# Designing a minibinder for a Pvc16 N-terminal domain protein

The target is a Pvc16 N-terminal domain-containing protein from Acidobacteriota, and the sequence used here may cover only one domain of it.

Target sequence: MSQTAAIAGVTLTLKTLLETSYRARGGENRHLADVLVTTMPVDRARGVHHRCQLNLALATVVDNTSMRNAVGLGSRGGGVGSGATQALDLLYLLTAYGQEDDDVGAQHVLGAALRTLHEQPVLPAIVLADVFPHSGASGTLDQVRVTQAPLTREQIVAWWLAFHTPYRLSAAVQVTGVSLG

Starting binder, 67 residues: SEDDNYEAEVKEYYEEDGVWIMVLAGFDKEGKFYAYLALSSDEEIDEDEGIKEAKRLARKDHERQNN

Predicted starting complex, target first:
Amino acid sequence: MSQTAAIAGVTLTLKTLLETSYRARGGENRHLADVLVTTMPVDRARGVHHRCQLNLALATVVDNTSMRNAVGLGSRGGGVGSGATQALDLLYLLTAYGQEDDDVGAQHVLGAALRTLHEQPVLPAIVLADVFPHSGASGTLDQVRVTQAPLTREQIVAWWLAFHTPYRLSAAVQVTGVSLG
Amino acid sequence: SEDDNYEAEVKEYYEEDGVWIMVLAGFDKEGKFYAYLALSSDEEIDEDEGIKEAKRLARKDHERQNN
């Protein structure tokens, strides 16, 4: 099972979850009727278009394998005979844009994204399978959780300074439970 | 079949280093997204067979999580 497939899988799962949610909410809220979900670097996310947009940028990948292996408590299925399971924490920055840069529109876009993730803090399963030409074993990431990141406003602003891009209305979310192995 | 109670939509299909990868999103009958699936193969994956296998895996995994 490739480590790169797991990280990309989480990002695409979040994207699809948000796209599906905006599609469901768009009939009742005009700000949500036509929302583009992107997965671009923060400094390139807002091209020349004027649509409502939510950008999902993976900002940091933290390897906590040593802590997880030392404790062994979170890996019941993996704890037996699985001494080298890699564990990752992923940190995403969600940046919202309103139609024609309407700030209230951006607030609706971000609020709906945060509500969606709050309502489904355990992500849909991520199934990775070697299946053709034969049925093979599959790996499943099914305890992947999304929570609001415990970052201060100052920490978020510091990231925007590092990106060389003016601060935009944003929120940070953390994804945990990504086990590679 | 009970697999027909689930839908799957192909999101991406590509080849990298001799491996074909099909990425699908799994939905229930009400349109709720419940699984992301990545299928890999040494050979090209027929879209209809990929969707069928994705539905099977998604149902199997969904039942496992719910006991």

The target's site has two main parts. An exposed strand edge, A125 to D130, offers backbone hydrogen bonds and leads into a loop bearing V131 and F132. Beside it, a helix presents G9, L12, T13, T16, L17 and T20. The binder pairs its third strand with that edge and lays side chains against the helix.

All structures here are predictions, and designs are ranked by a computational score, not by experiment. Each variant is built from the best design so far and compared with it. Close-ups show the old side chain in gray, the new one in orange and target residues in blue.

## 1. E53R

E53, on the binder's helix, packed against target V131. Replacing it with arginine ranked better and set a new best.

R53 only grazes target V131 and S135. Binder L57 now packs on target V127, while binder S40 loses a hydrogen bond to target A129 and binder R64 its salt bridge with target D142. These mixed changes do not clearly explain the rise.

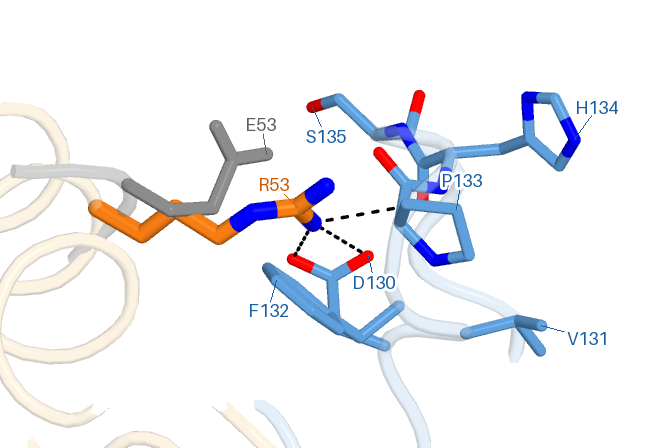
Binder E53R beside target residues D130 to S135. The close-ups each come from a single predicted structure, whose polar contacts are dashed; some don't hold up in repeat predictions, and the text doesn't count them.

## 2. R53K

Binder R53, barely touching target V131 and S135, became lysine. The variant ranked far worse.

It had no confident pose, so there are no contacts to interpret. Since both side chains are positive, charge alone is unlikely to account for arginine's advantage here.

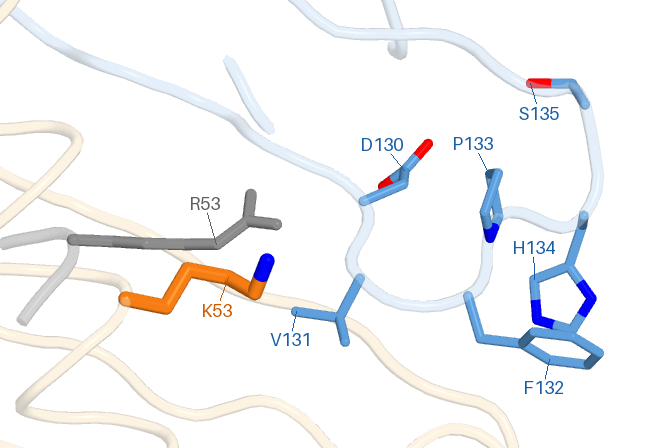
Binder R53K beside target residues D130 to S135.

## 3. E49D

E49, also on the binder's helix, had no steady contact with the target. Shortening it to aspartate ranked better, and the edit was kept.

D49 makes no steady contact either. Elsewhere, binder D42 and R64 gain packing on target F132 and D142 respectively, and binder Y36 leaves target G9. The effect is probably indirect.

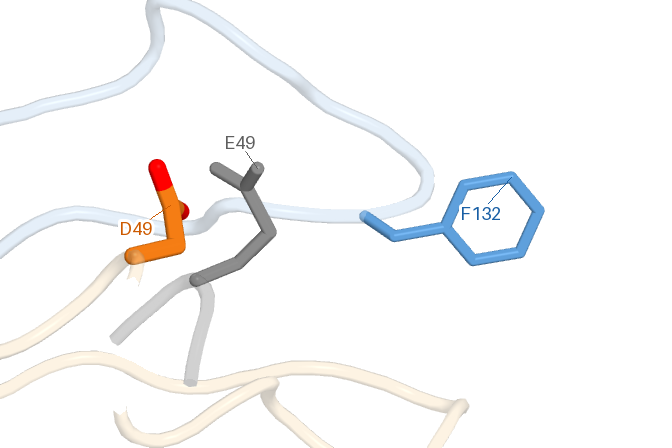
Binder E49D, shown with target F132.

## 4. V23A and A38M

Binder V23, on the second strand, had no steady target contact, while A38, on the third, made only backbone hydrogen bonds to target V127 and A129. Changing them to alanine and methionine respectively ranked better, giving a new best.

M38 keeps those bonds and packs on target M1, L12 and L128, although binder Y36 loses target I126. A23 stays out of the interface. Methionine plausibly fills a nonpolar space between the target's helix and strand, but neither edit was tested alone.

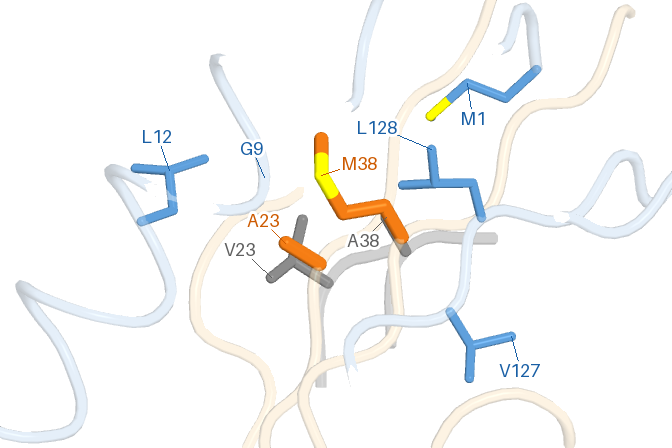
Binder A38M and V23A, with target M1, G9, L12, V127 and L128.

## 5. M38K

Binder M38, packed on target M1, L12 and L128, was exchanged for lysine, which is similar in length. This ranked far worse.

K38 preserves the backbone pairing but packs only on target L128. A new salt bridge from binder E9 to target R23 and a backbone hydrogen bond from binder F33 to target Q120 do not compensate. A charged tip is probably costly in this nonpolar space.

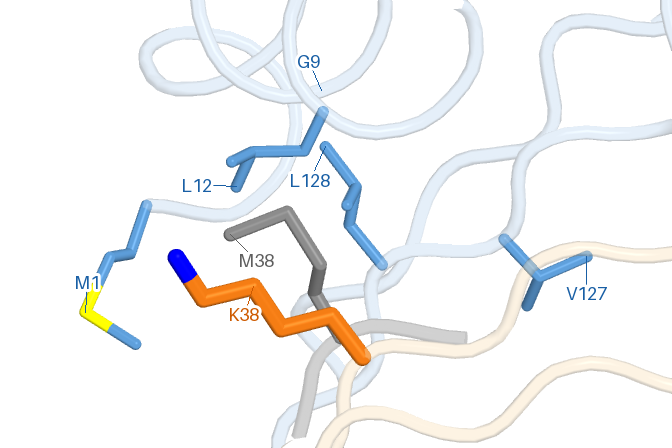
Binder M38K, with target M1, G9, L12, V127 and L128.

## 6. F33Y and E43D

Two binder loop residues changed: F33, which packed on target T13, T16, L17 and P124, and E43, which packed on target F132. The pair ranked far worse.

Y33 keeps those partners and adds target T20, and D43 still meets F132. However, binder Y36 loses target T13, and binder M38 loses target M1. The added hydroxyl may shift how the binder sits on the helix, though E43D could also contribute.

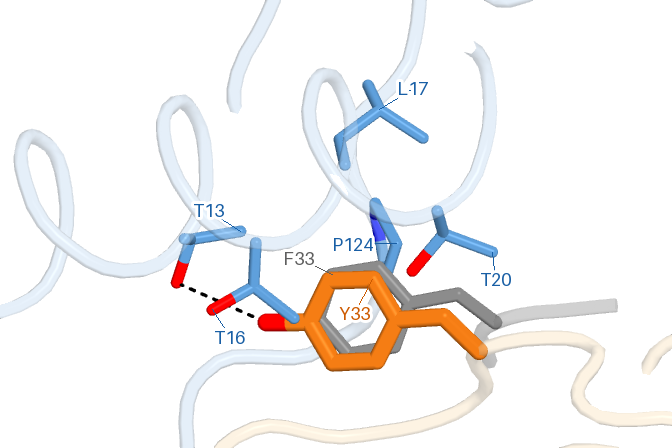
Binder F33Y, with target T13, T16, L17, T20 and P124.

## 7. G31H

G31, in a binder loop, barely touched target T20. With histidine there, the design ranked about the same and the best was unchanged.

H31 packs on target R23 and hydrogen-bonds to it. Such a contact at the rim may be worth little because water competes for the same groups.

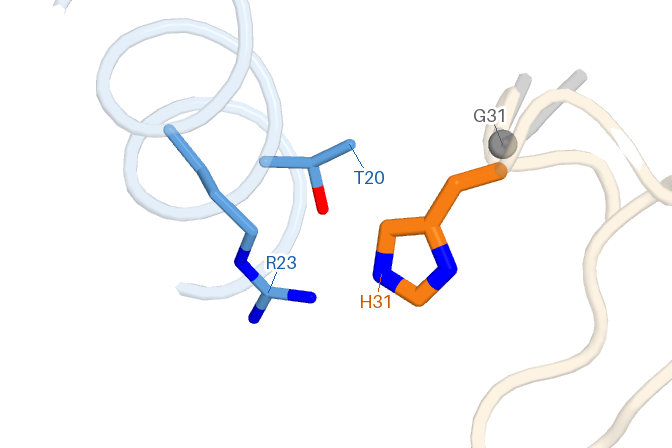
Binder G31H, with target T20 and R23.

## 8. S40Y and R64K

Binder S40 packed on target M1 and hydrogen-bonded to its backbone and to target D130. Binder R64 packed on target D142 and bonded to its backbone. Substituting tyrosine and lysine ranked worse.

Y40 retains the strand pairing and reaches target L128 but gives up M1 and D130, while K64 has no steady contact. Binder M38 and D61 also lose target M1 and A125 respectively. Lost hydrogen bonds at either edited position could explain the drop.

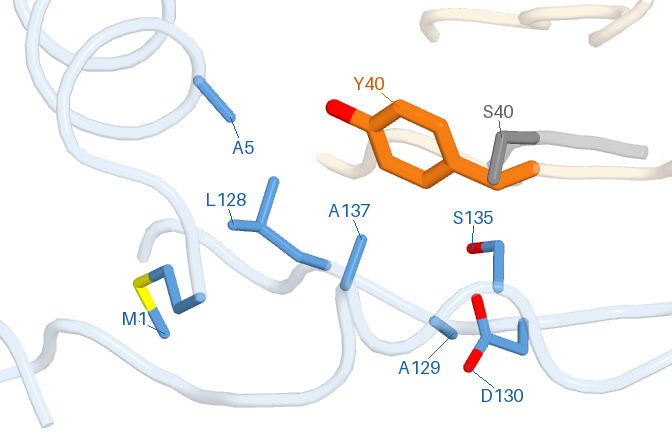
Binder S40Y, with target M1, A5, L128, A129, D130, S135 and A137.

## 9. S41D and D61E

Binder S41 grazed target V131 and F132, and D61, on the binder's helix, packed on target A125. Changing them to aspartate and glutamate ranked worse.

Both keep those contacts, but E61 lies near the like-charged target D142. Binder M38 loses target M1 and binder E43 loses target F132, while the backbone of binder F33 gains a bond to target Q120. Repulsion or reduced packing may be responsible, and the two edits cannot be separated here.

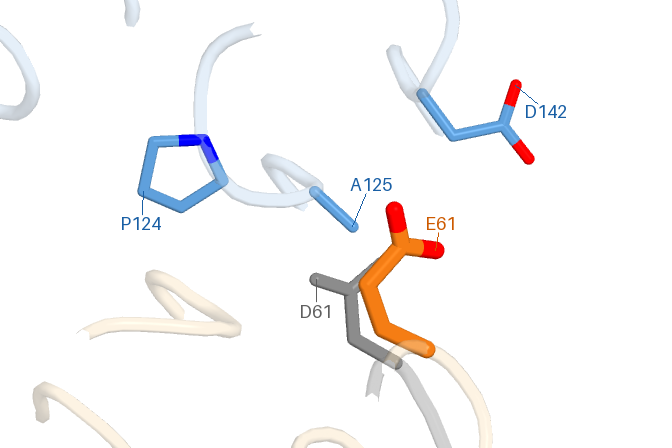
Binder D61E, with target P124, A125 and D142.

## 10. Y36I and S40E

On the binder's third strand, Y36 packed against target L12, T13 and T16, and S40 hydrogen-bonded to target M1 and D130. The variant with isoleucine and glutamate ranked about the same and was not kept.

I36 packs only on target T13, and E40 brings a negative charge near target D130, but both keep their backbone pairing. Binder E12, F27 and A35 gain packing on target L12, T16 and A125 respectively, while binder Y34, M38 and D61 lose contacts. Gains and losses may roughly cancel.

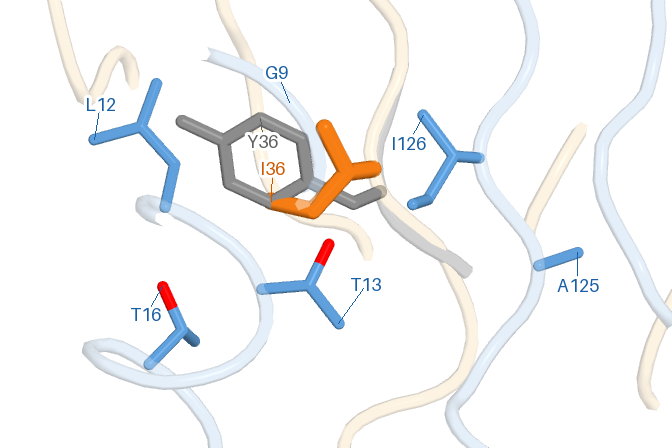
Binder Y36I, with target G9, L12, T13, T16, A125 and I126.

## 11. F33P

Binder F33, resting on target T13, T16, L17 and P124, became proline. This ranked far worse.

P33 reaches only target L17 and T20. Binder Y36 and D61 pick up contacts, and binder M38 loses target M1. Proline's small ring probably cannot span the gap between the target's helix and P124, and it also constrains the loop's backbone.

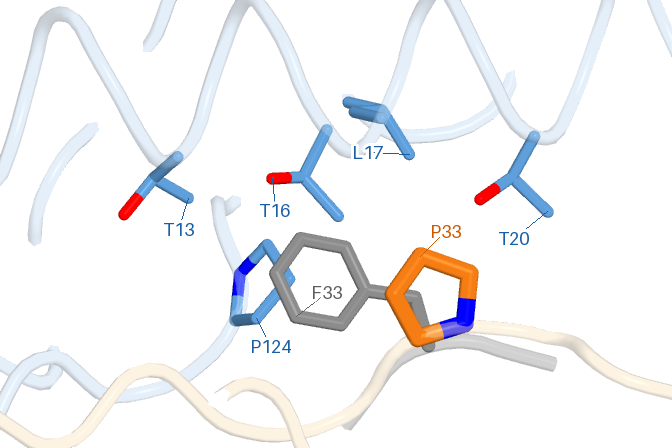
Binder F33P, with target T13, T16, L17, T20 and P124.

## 12. F33W

The same binder phenylalanine, bridging the target's helix and P124, was enlarged to tryptophan. The design ranked far worse.

W33 touches the same target residues, and binder E12 gains target L12. Yet binder Y34 and D61 lose their contacts with target A125, and binder M38 loses target M1. The larger ring may displace its neighbors, though the contacts alone do not explain so large a fall.

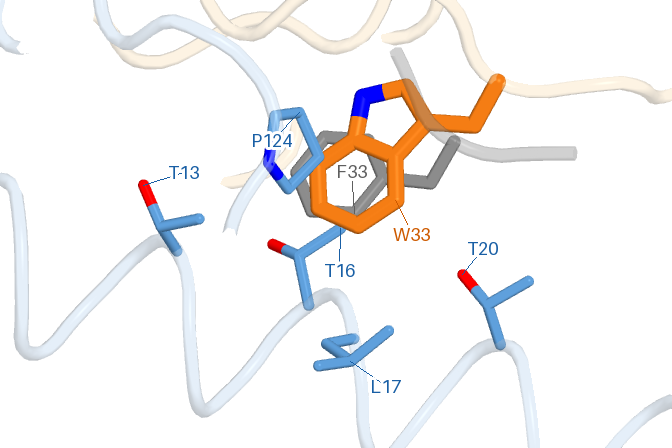
Binder F33W, with target T13, T16, L17, T20 and P124.

## 13. F27D

F27, on the binder's second strand, only brushed target T16 and T20. Aspartate in its place ranked far worse.

No confident pose was predicted. So slight a target contact suggests that the ring has another job, perhaps supporting the binder's fold or its F33 loop, which a small charged residue cannot do.

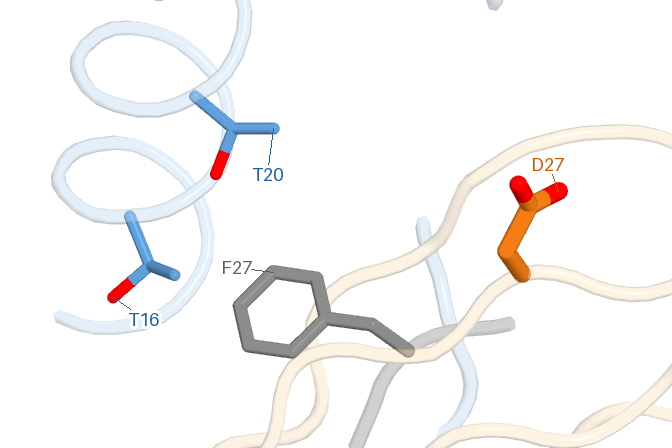
Binder F27D laid onto the earlier design's pose, with target T16 and T20.

## 14. F33P and D42P

Binder F33 covered the target's helix and P124, while binder D42 packed on target F132 and P133 and shared a backbone hydrogen bond with F132. Proline at both positions ranked far worse.

P33 touches only target L17 and P124. P42 still packs on target F132 but loses P133 and the hydrogen bond, consistent with proline's missing amide hydrogen. F33P alone already ranked far worse, so the cost of D42P is unknown.

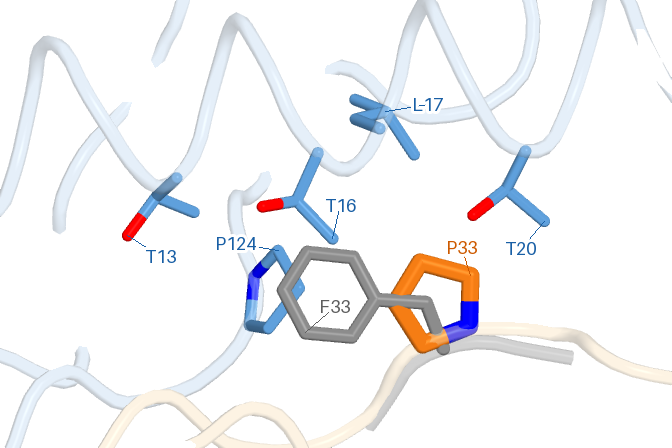
Binder F33P in the double variant, with target T13, T16, L17, T20 and P124.

## 15. F27N and R64K

Binder F27, lightly touching target T16 and T20, became asparagine, and binder R64, in contact with target D142, became lysine. The result ranked far worse.

Again there was no confident pose. Asparagine is neutral, so the resemblance to F27D points to loss of the hydrophobic ring more than to charge, although R64K may share the cost.

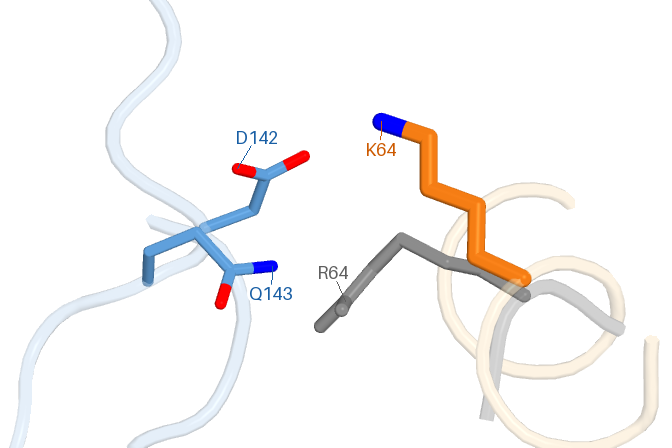
Binder R64K laid onto the earlier design's pose, with target D142 and Q143.

## 16. Y36M and D61E

Binder Y36 lay against target L12, T13 and T16, and binder D61 against target A125. Methionine and glutamate at these positions ranked better and gave a new best.

M36 packs on target L12, T13 and I126 with its backbone pairing intact. E61 stays on target A125, this time without a close approach to D142. Binder E12, F27 and M38 gain target L12, T16 and G9 respectively, while binder Y34 loses its backbone bond to target A125 and binder R64 its packing on target D142. A flexible methionine may let the sheet settle against the helix, but the credit belongs to the pair.

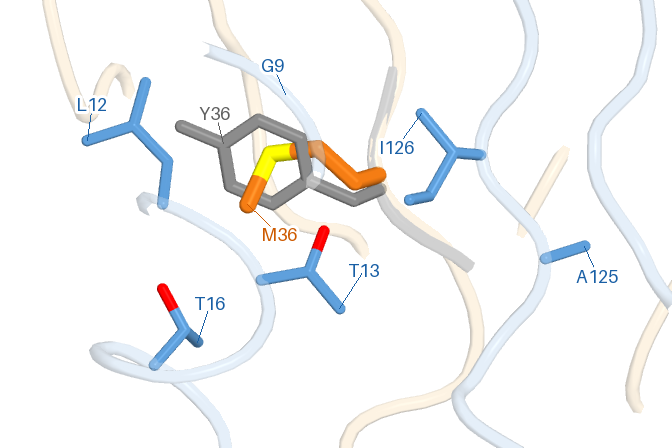
Binder Y36M, with target G9, L12, T13, T16, A125 and I126.

## What this target wants from a binder

The best design overall is that of trial 16, carrying V23A, Y36M, A38M, E49D, E53R and D61E. It ranked far better than the start, and its predicted interface is confident.

Final binder: SEDDNYEAEVKEYYEEDGVWIMALAGFDKEGKFYAMLMLSSDEEIDEDDGIKRAKRLARKEHERQNN

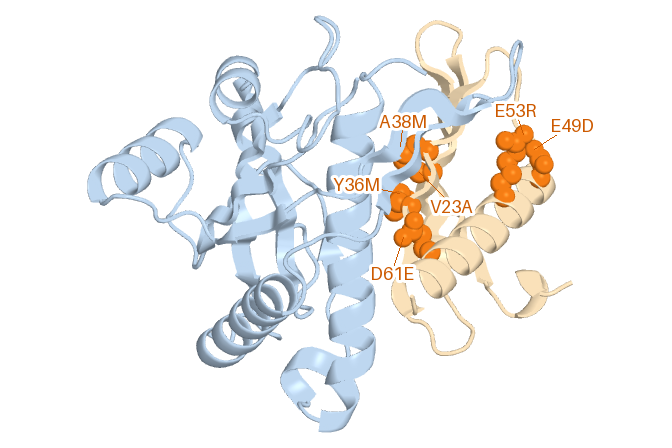
The final complex, with the target pale blue, the binder pale orange and side chains that differ from the start as orange spheres.

The predictions favor a binder strand paired along the target's exposed edge. Binder positions 36, 38, 40 and 42 supply backbone hydrogen bonds from target A125 through F132. On one face, flexible nonpolar side chains suit the space between helix and strand, with binder M36 on target L12, T13 and I126, and binder M38 on target G9 and L128. On the other, binder L37, L39 and L57 cover target V127, A129 and V131.

At one end of this strand, phenylalanine at binder position 33 outranked every replacement tried, with F27 probably supporting it. At the other, a small S40 sits against target M1, and binder D42 and E43 pack on target F132. Binder K11 adds a salt bridge to target E19. The rankings also favor binder R53 and D49, for reasons the contacts leave open.

The predictions argue against lysine at binder positions 38 and 53, proline or tryptophan at 33, and small polar residues at 27. F33Y, S40Y, S41D, D42P, E43D and R64K appeared only in lower-ranked pairs, so they warrant caution, but their individual effects remain untested.